# Shaping a minibinder for an archaeal protein

One arginine on the target is surrounded by six binder residues, which meet it through packing, hydrogen bonds and a salt bridge. It belongs to Sjogrens syndrome scleroderma autoantigen 1 from a Candidatus Verstraetearchaeota archaeon.

Target sequence, possibly one domain of the protein: MINERRNELKYMADLLRAGATMLTQICPHCKVPLFKLKSGEIICPSCGKKVLFIKKGDLRRKSSILTLTSELEEVLNMKLSEITNEIARSNDLEKTLKLLEAAKIIVDVIIRIRKLREE

Starting minibinder, 82 residues: SFLNSGGYSPEQQAILRFVVRSSIADLHMFIEIVQIAIDSAEAEIAEKGGRASKALRQQLEDFKREKRDLQRDLRDYQAMLN

Here is the predicted structure of the unmutated complex.
């Protein structure tokens, strides 16, 4: 048990040594971080599946970034309140799990936004 | 703290604390992976001595920077629980 986890973590560290980038996103099935290989492919190191990750184009200007992040955080706070209320009232396990995943992503984004403003 | 100042009910706060703890667990795992990579790079540098390449030494410094960034994130998430 412990040796299996250490071997898995060591494989992921070997990916880092080989030039892959560890992403903050987690494989939904394996619960390990996704890795972006030098080729640009994003894979799960546990199941080996390729993950297609489509990033929407961003308009990046310093002033626009600060304005957008303030408005985005306000919207995300409202969504978080709605999601946590729905989690508290839901009897549907499948729906609850999806809402928990959404809440985690929203919290992670809110924290990231707040750190950008502190700079 | 974020959880206390957000106007959340006690039930909402409990859900949010669970979510934050999940992120903390992820960060601990990320730090462990990077630490293993650091240890591996340090072992290679020690074995090679003066033959250790500039790229290898740069890789080690990059891993150390990533670890420091993850540790900063970890402290930020942990502070949300207080």
């Amino acid at each position: 048990m412990i040796n299996e986890r250490r071997n898995e973590l060591k494989y992921m560290a070997d990916l880092l040594r080989a030039g892959a980038t560890m992403l903050t996103q987690i494989c939904p099935h394996c619960k390990v971080p996704l890795f972006k290989l030098k080729s640009g492919e994003i894979i799960c190191p546990s199941c080996g599946k390729k993950v297609l990750f489509i990033k929407k184009g961003d308009l990046r200007r310093k002033s626009s970034i600060l304005t957008l992040t303030s408005e985005l955080e306000e919207v995300l706070n409202m969504k978080l309140s709605e999601i946590t209320n729905e989690i508290a009232r839901s009897n549907d396990l499948e729906k609850t799990l999806k809402l928990l995943e959404a809440a985690k992503i929203i919290v992670d984004v809110i924290i990231r936004i707040r750190k950008l403003r502190e700079e | 703290s974020f959880l206390n100042s957000g106007g959340y009910s006690p039930e909402q706060q409990a859900i949010l604390r669970f979510v934050v703890r999940s992120s903390i667990a992820d960060l601990h795992m990320f730090i462990e992976i990077v630490q293993i990579a650091i240890d591996s790079a340090e072992a290679e540098i020690a074995e090679k001595g003066g033959r250790a390449s500039k790229a290898l030494r740069q890789q080690l410094e990059d891993f150390k920077r990533e670890k420091r960034d993850l540790q900063r994130d970890l402290r930020d998430y942990q502070a949300m629980l207080n």

That arginine is Arg17, and both of the binder's interface helices reach it. All structures and outcomes here are computed by a prediction model, with no binding measured. Each candidate mutates the parent sequence, meaning the best binder so far, and replaces it only by ranking higher.

## Candidate 1

Q: Binder Phe63, in helix 2, rests against target Leu16 and Arg17. What follows from mutating phenylalanine 63 to tyrosine?

A: The candidate ranks lower. It cannot be placed reliably on the target, perhaps because the added hydroxyl is hard to accommodate.

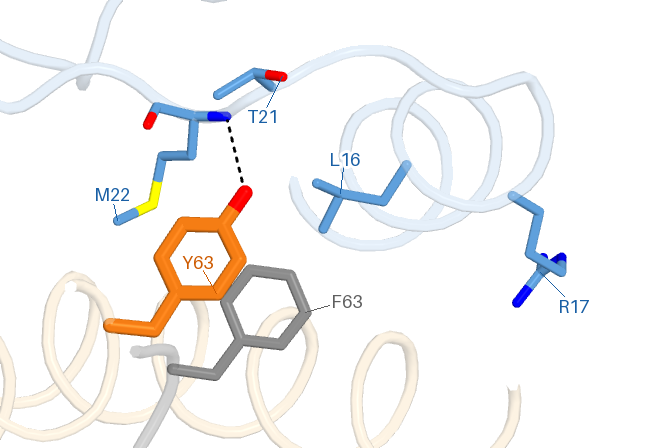
Phenylalanine 63 (gray) to tyrosine (orange), with target Leu16, Arg17, Thr21 and Met22 in blue. Dashes in these pictures mark polar contacts in a single prediction; the discussion ignores those that don't recur across predictions.

## Candidate 2

Q: In binder helix 1, Met29 touches target Pro33 and Glu32 touches target Leu9. What about methionine 29 to tyrosine with glutamate 32 to methionine?

A: Computed binding is essentially unchanged, so neither is kept. Tyr29 spreads over target Leu9, Met12, Val32 and Pro33, while Met32 only grazes target Arg5. Binder Ile33 and Ala37 lose some packing, so gains and losses may cancel.

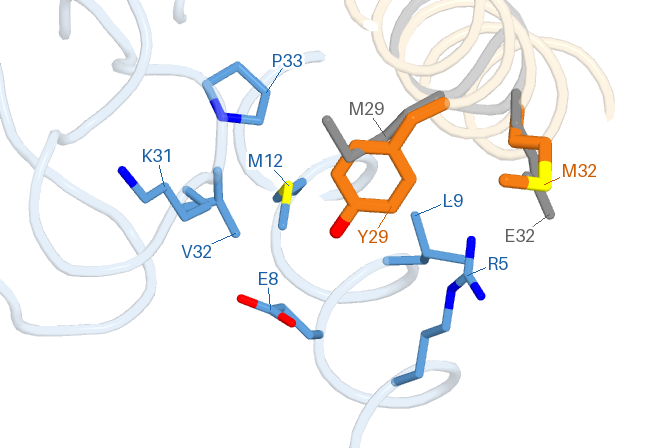
Methionine 29 to tyrosine and glutamate 32 to methionine, near target Arg5, Leu9, Met12 and Pro33.

## Candidate 3

Q: Glu11, early in binder helix 1, lies against target Ala88. How does glutamate 11 to tyrosine fare?

A: It ranks higher and becomes the parent sequence. Tyr11 also meets Ala88, and a ring may suit that nonpolar spot better than a carboxylate. The gain comes although binder Ile15 leaves Ala88 and Gln12 loses its hydrogen bond to the target's Ser81 backbone.

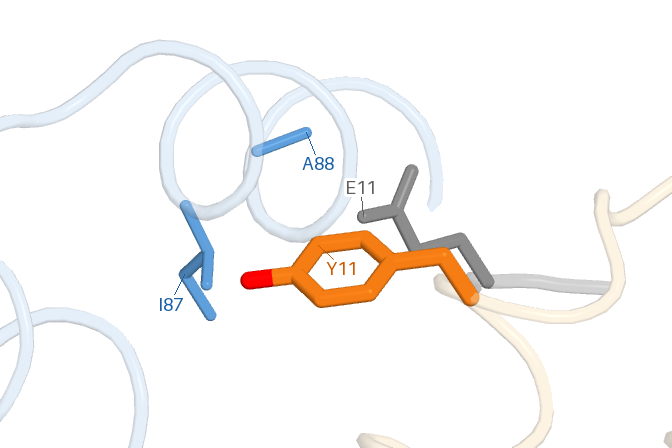
Glutamate 11 to tyrosine, beside target Ile87 and Ala88.

## Candidate 4

Q: The binder's own Leu16, in helix 1, contacts target Leu80 and Thr84. What does leucine 16 to glutamate do?

A: This candidate is predicted to bind more tightly, and the mutation is kept. Glu16 merely brushes target Leu80 and Val107, and binder Phe2 and Gln12 lose contacts, so the contacts do not explain the gain.

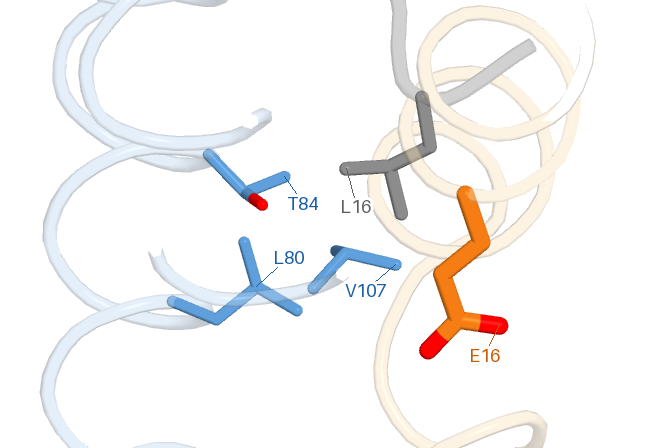
Leucine 16 to glutamate, with target Leu80, Thr84 and Val107.

## Candidate 5

Q: In binder helix 1, Phe30 covers target Met22, Thr24, Ile26 and Pro33, while Ile33 sits among target Leu9, Met12, Ala13, Met22 and Pro33. What comes of phenylalanine 30 to alanine plus isoleucine 33 to alanine?

A: The predicted effect is strongly negative. No dependable binding arrangement emerges, probably because so much nonpolar packing is removed, though neither mutation can be singled out.

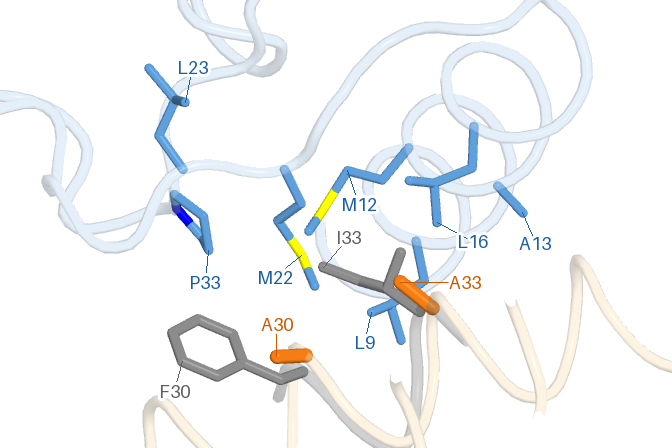
Phenylalanine 30 and isoleucine 33 to alanine, near target Leu9, Met12, Met22 and Pro33.

## Candidate 6

Q: Binder Tyr11 now leans on target Thr84 and Ala88. Which way does tyrosine 11 to alanine move the ranking?

A: It ranks worse, so tyrosine stays. Ala11 hardly reaches Thr84, and the lost packing apparently outweighs a hydrogen bond gained between binder Tyr77 and target Asp108.

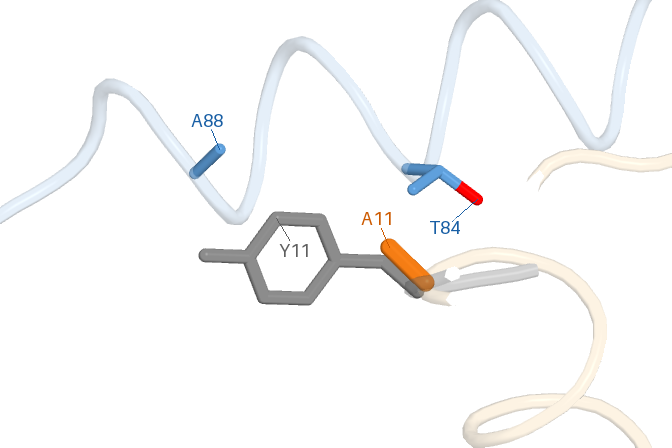
Tyrosine 11 to alanine, beside target Thr84 and Ala88.

## Candidate 7

Q: Binder Tyr11 still meets target Thr84 and Ala88, and Phe30 meets target Met22, Thr24, Ile26 and Pro33. What if tyrosine 11 to alanine accompanies phenylalanine 30 to arginine?

A: Computed binding goes up, and both mutations enter the parent sequence. Since Ala11 alone is unfavorable, the credit goes to Arg30. It retains contact with Met22, Thr24 and Pro33 and adds hydrogen bonds to the backbone of target Leu23 and Thr24. Loops often expose carbonyl oxygens, so arginine plausibly packs with its stem while donating hydrogen bonds from its tip.

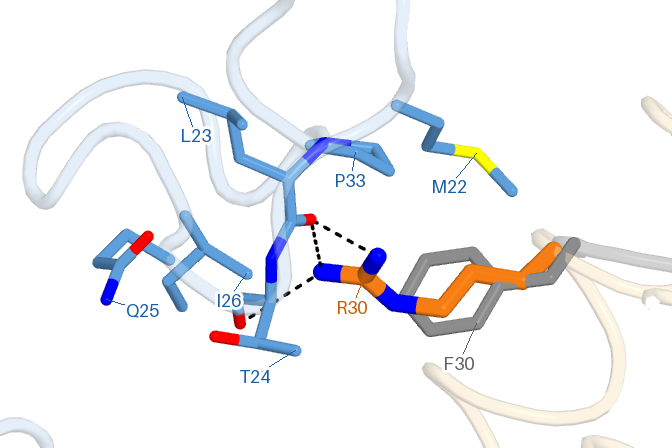
Phenylalanine 30 to arginine, with target Met22, Leu23, Thr24 and Pro33.

## Candidate 8

Q: Binder Glu16 now rests on target Leu80. What is the effect of glutamate 16 to lysine?

A: The design is predicted to bind much more weakly. Lys16 finds no lasting partner, the binder shifts, and its Gln59 loses a hydrogen bond to the target's Leu16 backbone. Glutamate outranks both leucine and lysine here, which could reflect longer-range attraction to the target's basic residues.

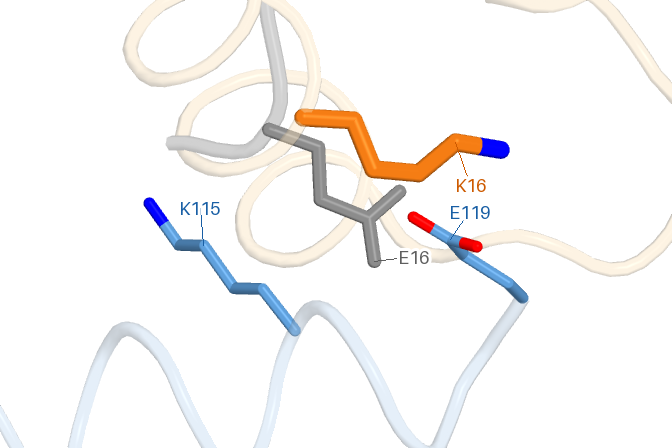
Glutamate 16 to lysine, with the old binder overlaid on the new pose and target Lys115 and Glu119 drawn.

## Candidate 9

Q: Binder Ile33 nestles among target Leu9, Met12, Ala13, Met22 and Pro33. One turn along, Ala37 faces target Ala13, Leu16 and Arg17. How do isoleucine 33 to valine and alanine 37 to asparagine fare together?

A: The pair ranks far lower and yields no trustworthy complex. Valine may leave a gap, or asparagine may crowd a tight spot, but their effects cannot be separated.

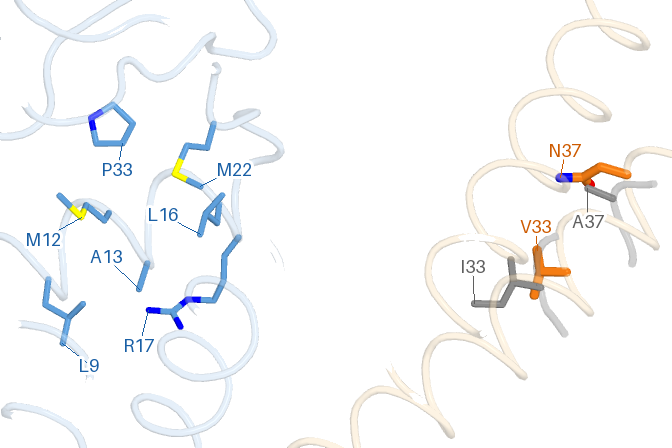
Isoleucine 33 to valine and alanine 37 to asparagine, near target Met12, Ala13, Leu16 and Arg17.

## Candidate 10

Q: Gln59, in binder helix 2, lies along target Arg17 and hydrogen-bonds to its side chain and to the backbone of target Leu16 and Arg17. What about glutamine 59 to threonine?

A: Computed binding goes down sharply. Thr59 makes no persistent contact, and although polar, it is probably too short to replace the amide.

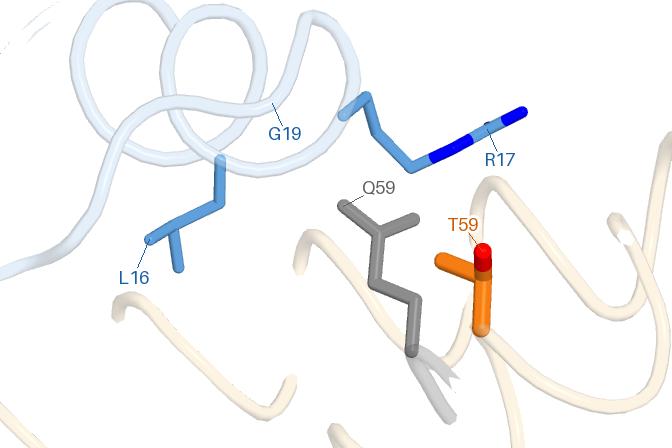
Glutamine 59 to threonine, with target Leu16, Arg17 and Gly19.

## Candidate 11

Q: Binder Ala37 sets its methyl group against target Ala13, Leu16 and Arg17. Where does alanine 37 to lysine rank?

A: It ranks far worse, and its placement on the target is uncertain. Lysine likely brings too much bulk, along with a positive charge next to Arg17.

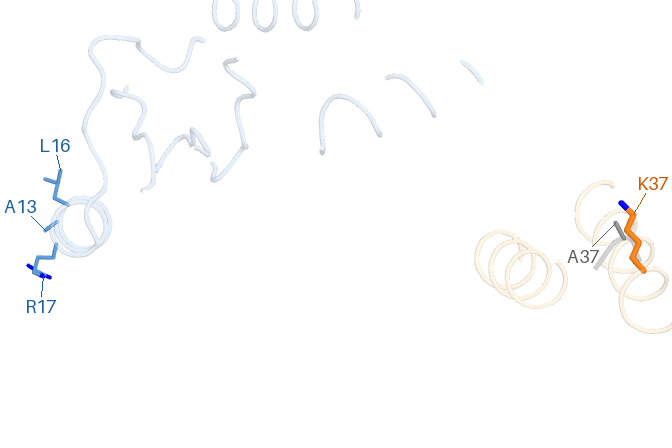
Alanine 37 to lysine, facing target Ala13, Leu16 and Arg17.

## Candidate 12

Q: Phe2, in the binder's opening loop, touches target Arg114. What follows from phenylalanine 2 to asparagine?

A: The predicted effect is neutral, and the parent sequence stands. Asn2 has no stable hold on the target, which suggests that the ring's contact contributes little.

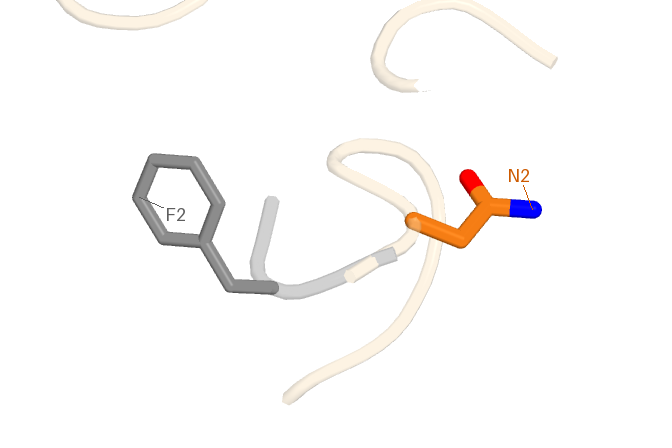
Phenylalanine 2 to asparagine, with the old binder overlaid on the new pose and no target residue near enough to draw.

## Candidate 13

Q: Binder Arg30 lies on the target loop and bonds to its Leu23 and Thr24 backbone. Ser40, also in helix 1, touches and hydrogen-bonds to target Arg17. What comes of arginine 30 to leucine with serine 40 to alanine?

A: Much weaker binding is predicted. Leu30 keeps the packing on target Met22, Thr24 and Pro33 without the hydrogen bonds, Ala40 scarcely meets Arg17, and binder Gln59 releases the target's Leu16 backbone. Either mutation could be responsible.

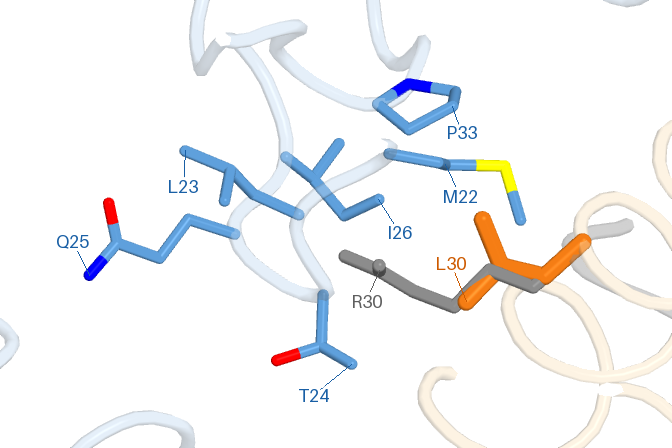
Arginine 30 to leucine, beside target Met22, Leu23, Thr24 and Pro33.

## Candidate 14

Q: With binder Ser40 retained, what does arginine 30 to leucine alone do at that same target loop?

A: The predicted effect is again strongly negative. Leu30 touches only target Met22 and Pro33, the binder shifts, and Gln59 loses the same bond. This mutation suffices for a large loss, suggesting that nonpolar contact cannot replace arginine's hydrogen bonds.

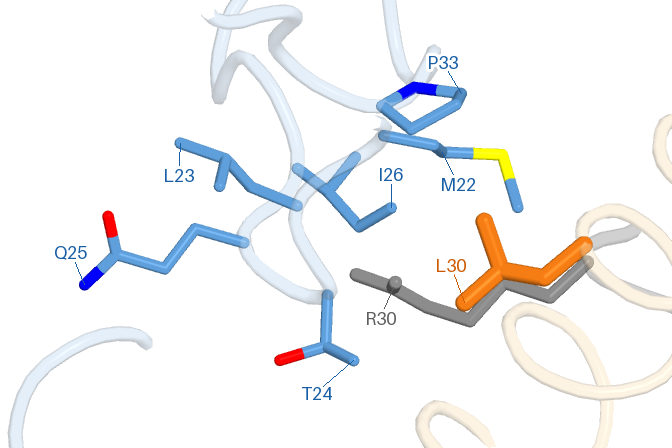
Arginine 30 to leucine, with target Met22 through Ile26 and Pro33.

## Candidate 15

Q: Binder Gln59 hydrogen-bonds to target Leu16 and Arg17. How does glutamine 59 to leucine compare with the parent sequence?

A: It ranks much lower. Leu59 only skims Arg17, and the binder sits differently. Together with the threonine result, this points to a need for both reach and hydrogen bonding.

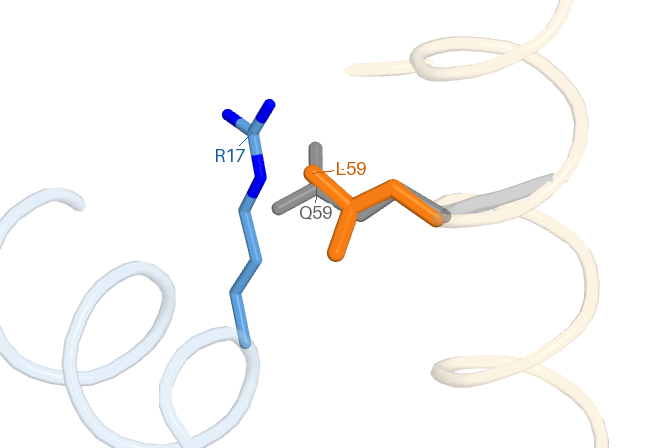
Glutamine 59 to leucine near target Arg17, with the old binder overlaid on the new pose.

## Candidate 16

Q: Gln12, in binder helix 1, hydrogen-bonds to target Ser81 and touches Thr84, while binder Arg30 holds the target loop at Leu23 and Thr24. What about glutamine 12 to serine with arginine 30 to phenylalanine?

A: Computed binding goes down steeply. Ser12 keeps Thr84 but loses Ser81, and Phe30 regains target Ile26 but lacks the backbone bonds. Earlier candidates make the loss of arginine a likely contributor, though serine's share is unknown.

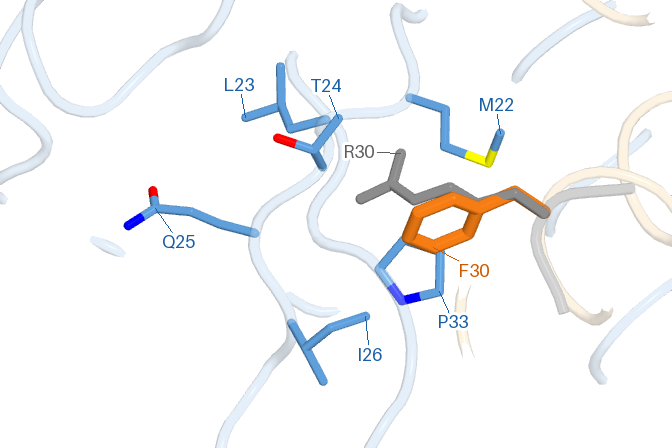
Arginine 30 to phenylalanine, near target Met22, Thr24, Ile26 and Pro33.

## Candidate 17

Q: Binder Ala11 makes only glancing contact with target Thr84. What does alanine 11 to isoleucine do?

A: The ranking is about level, so alanine remains. Ile11 settles against Thr84, but that extra packing seems to be worth little.

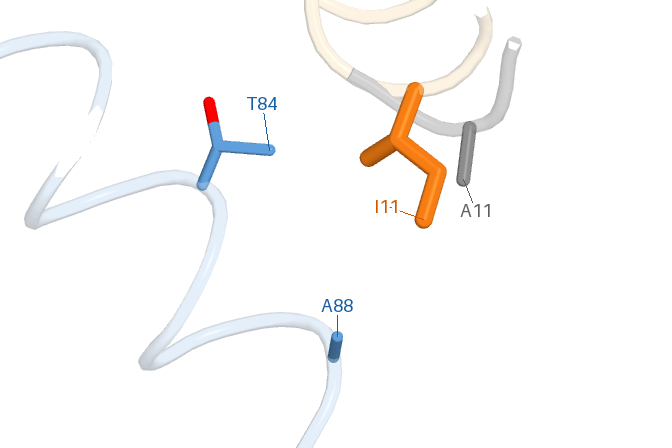
Alanine 11 to isoleucine, beside target Thr84 and Ala88.

## Candidate 18

Q: Binder Gln12 bonds to target Ser81 and rests on Thr84. How does glutamine 12 to arginine fare?

A: It is predicted to bind more weakly. Arg12 hydrogen-bonds to target Asn77 and Ser81 and lies against Leu80 and Thr84, so the richer contacts leave the decline unexplained.

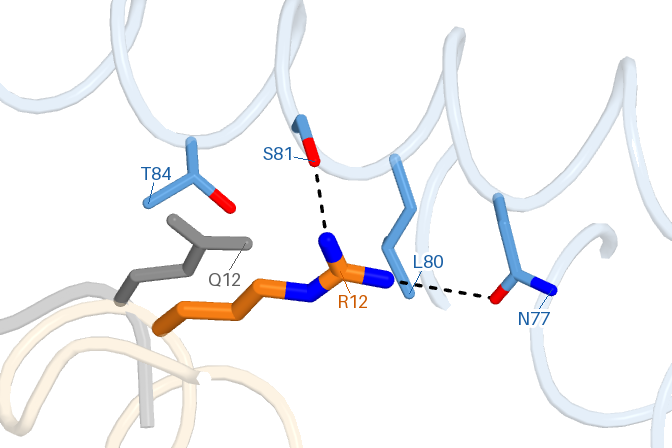
Glutamine 12 to arginine, with target Asn77, Leu80, Ser81 and Thr84.

## What the predictions favor

The best design is candidate 7, which ranks far higher than the start. Its net mutations are glutamate 11 to alanine, leucine 16 to glutamate and phenylalanine 30 to arginine, and its interface is predicted with confidence.

Final sequence: SFLNSGGYSPAQQAIERFVVRSSIADLHMRIEIVQIAIDSAEAEIAEKGGRASKALRQQLEDFKREKRDLQRDLRDYQAMLN

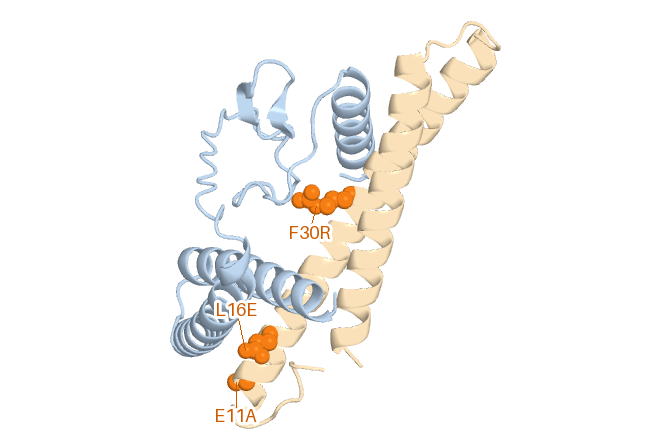
The final complex, with the target pale blue, the binder pale orange and side chains that differ from the start as orange spheres.

The predictions favor side chains that hydrogen-bond to the target's backbone: arginine at binder position 30 for target Leu23 and Thr24, and glutamine at 59 for target Leu16 and Arg17. Nearby, they favor close nonpolar packing from binder Ala37, Phe63 and probably Ile33, which is mutated only in pairs. Binder Ser40 and Glu44 add polar contacts to target Arg17, though their separate worth is untested.

Toward the start of helix 1, the predictions prefer glutamate at binder position 16 and glutamine at 12. Tyrosine outranks glutamate and alanine at 11, but is untested alongside Arg30. Positions 2, 29 and 32 tolerate the mutations tried.

The choices to avoid in the binder are lysine at 16 or 37, leucine at 30, threonine or leucine at 59, tyrosine at 63 and arginine at 12. Extra contacts alone do not ensure tighter predicted binding.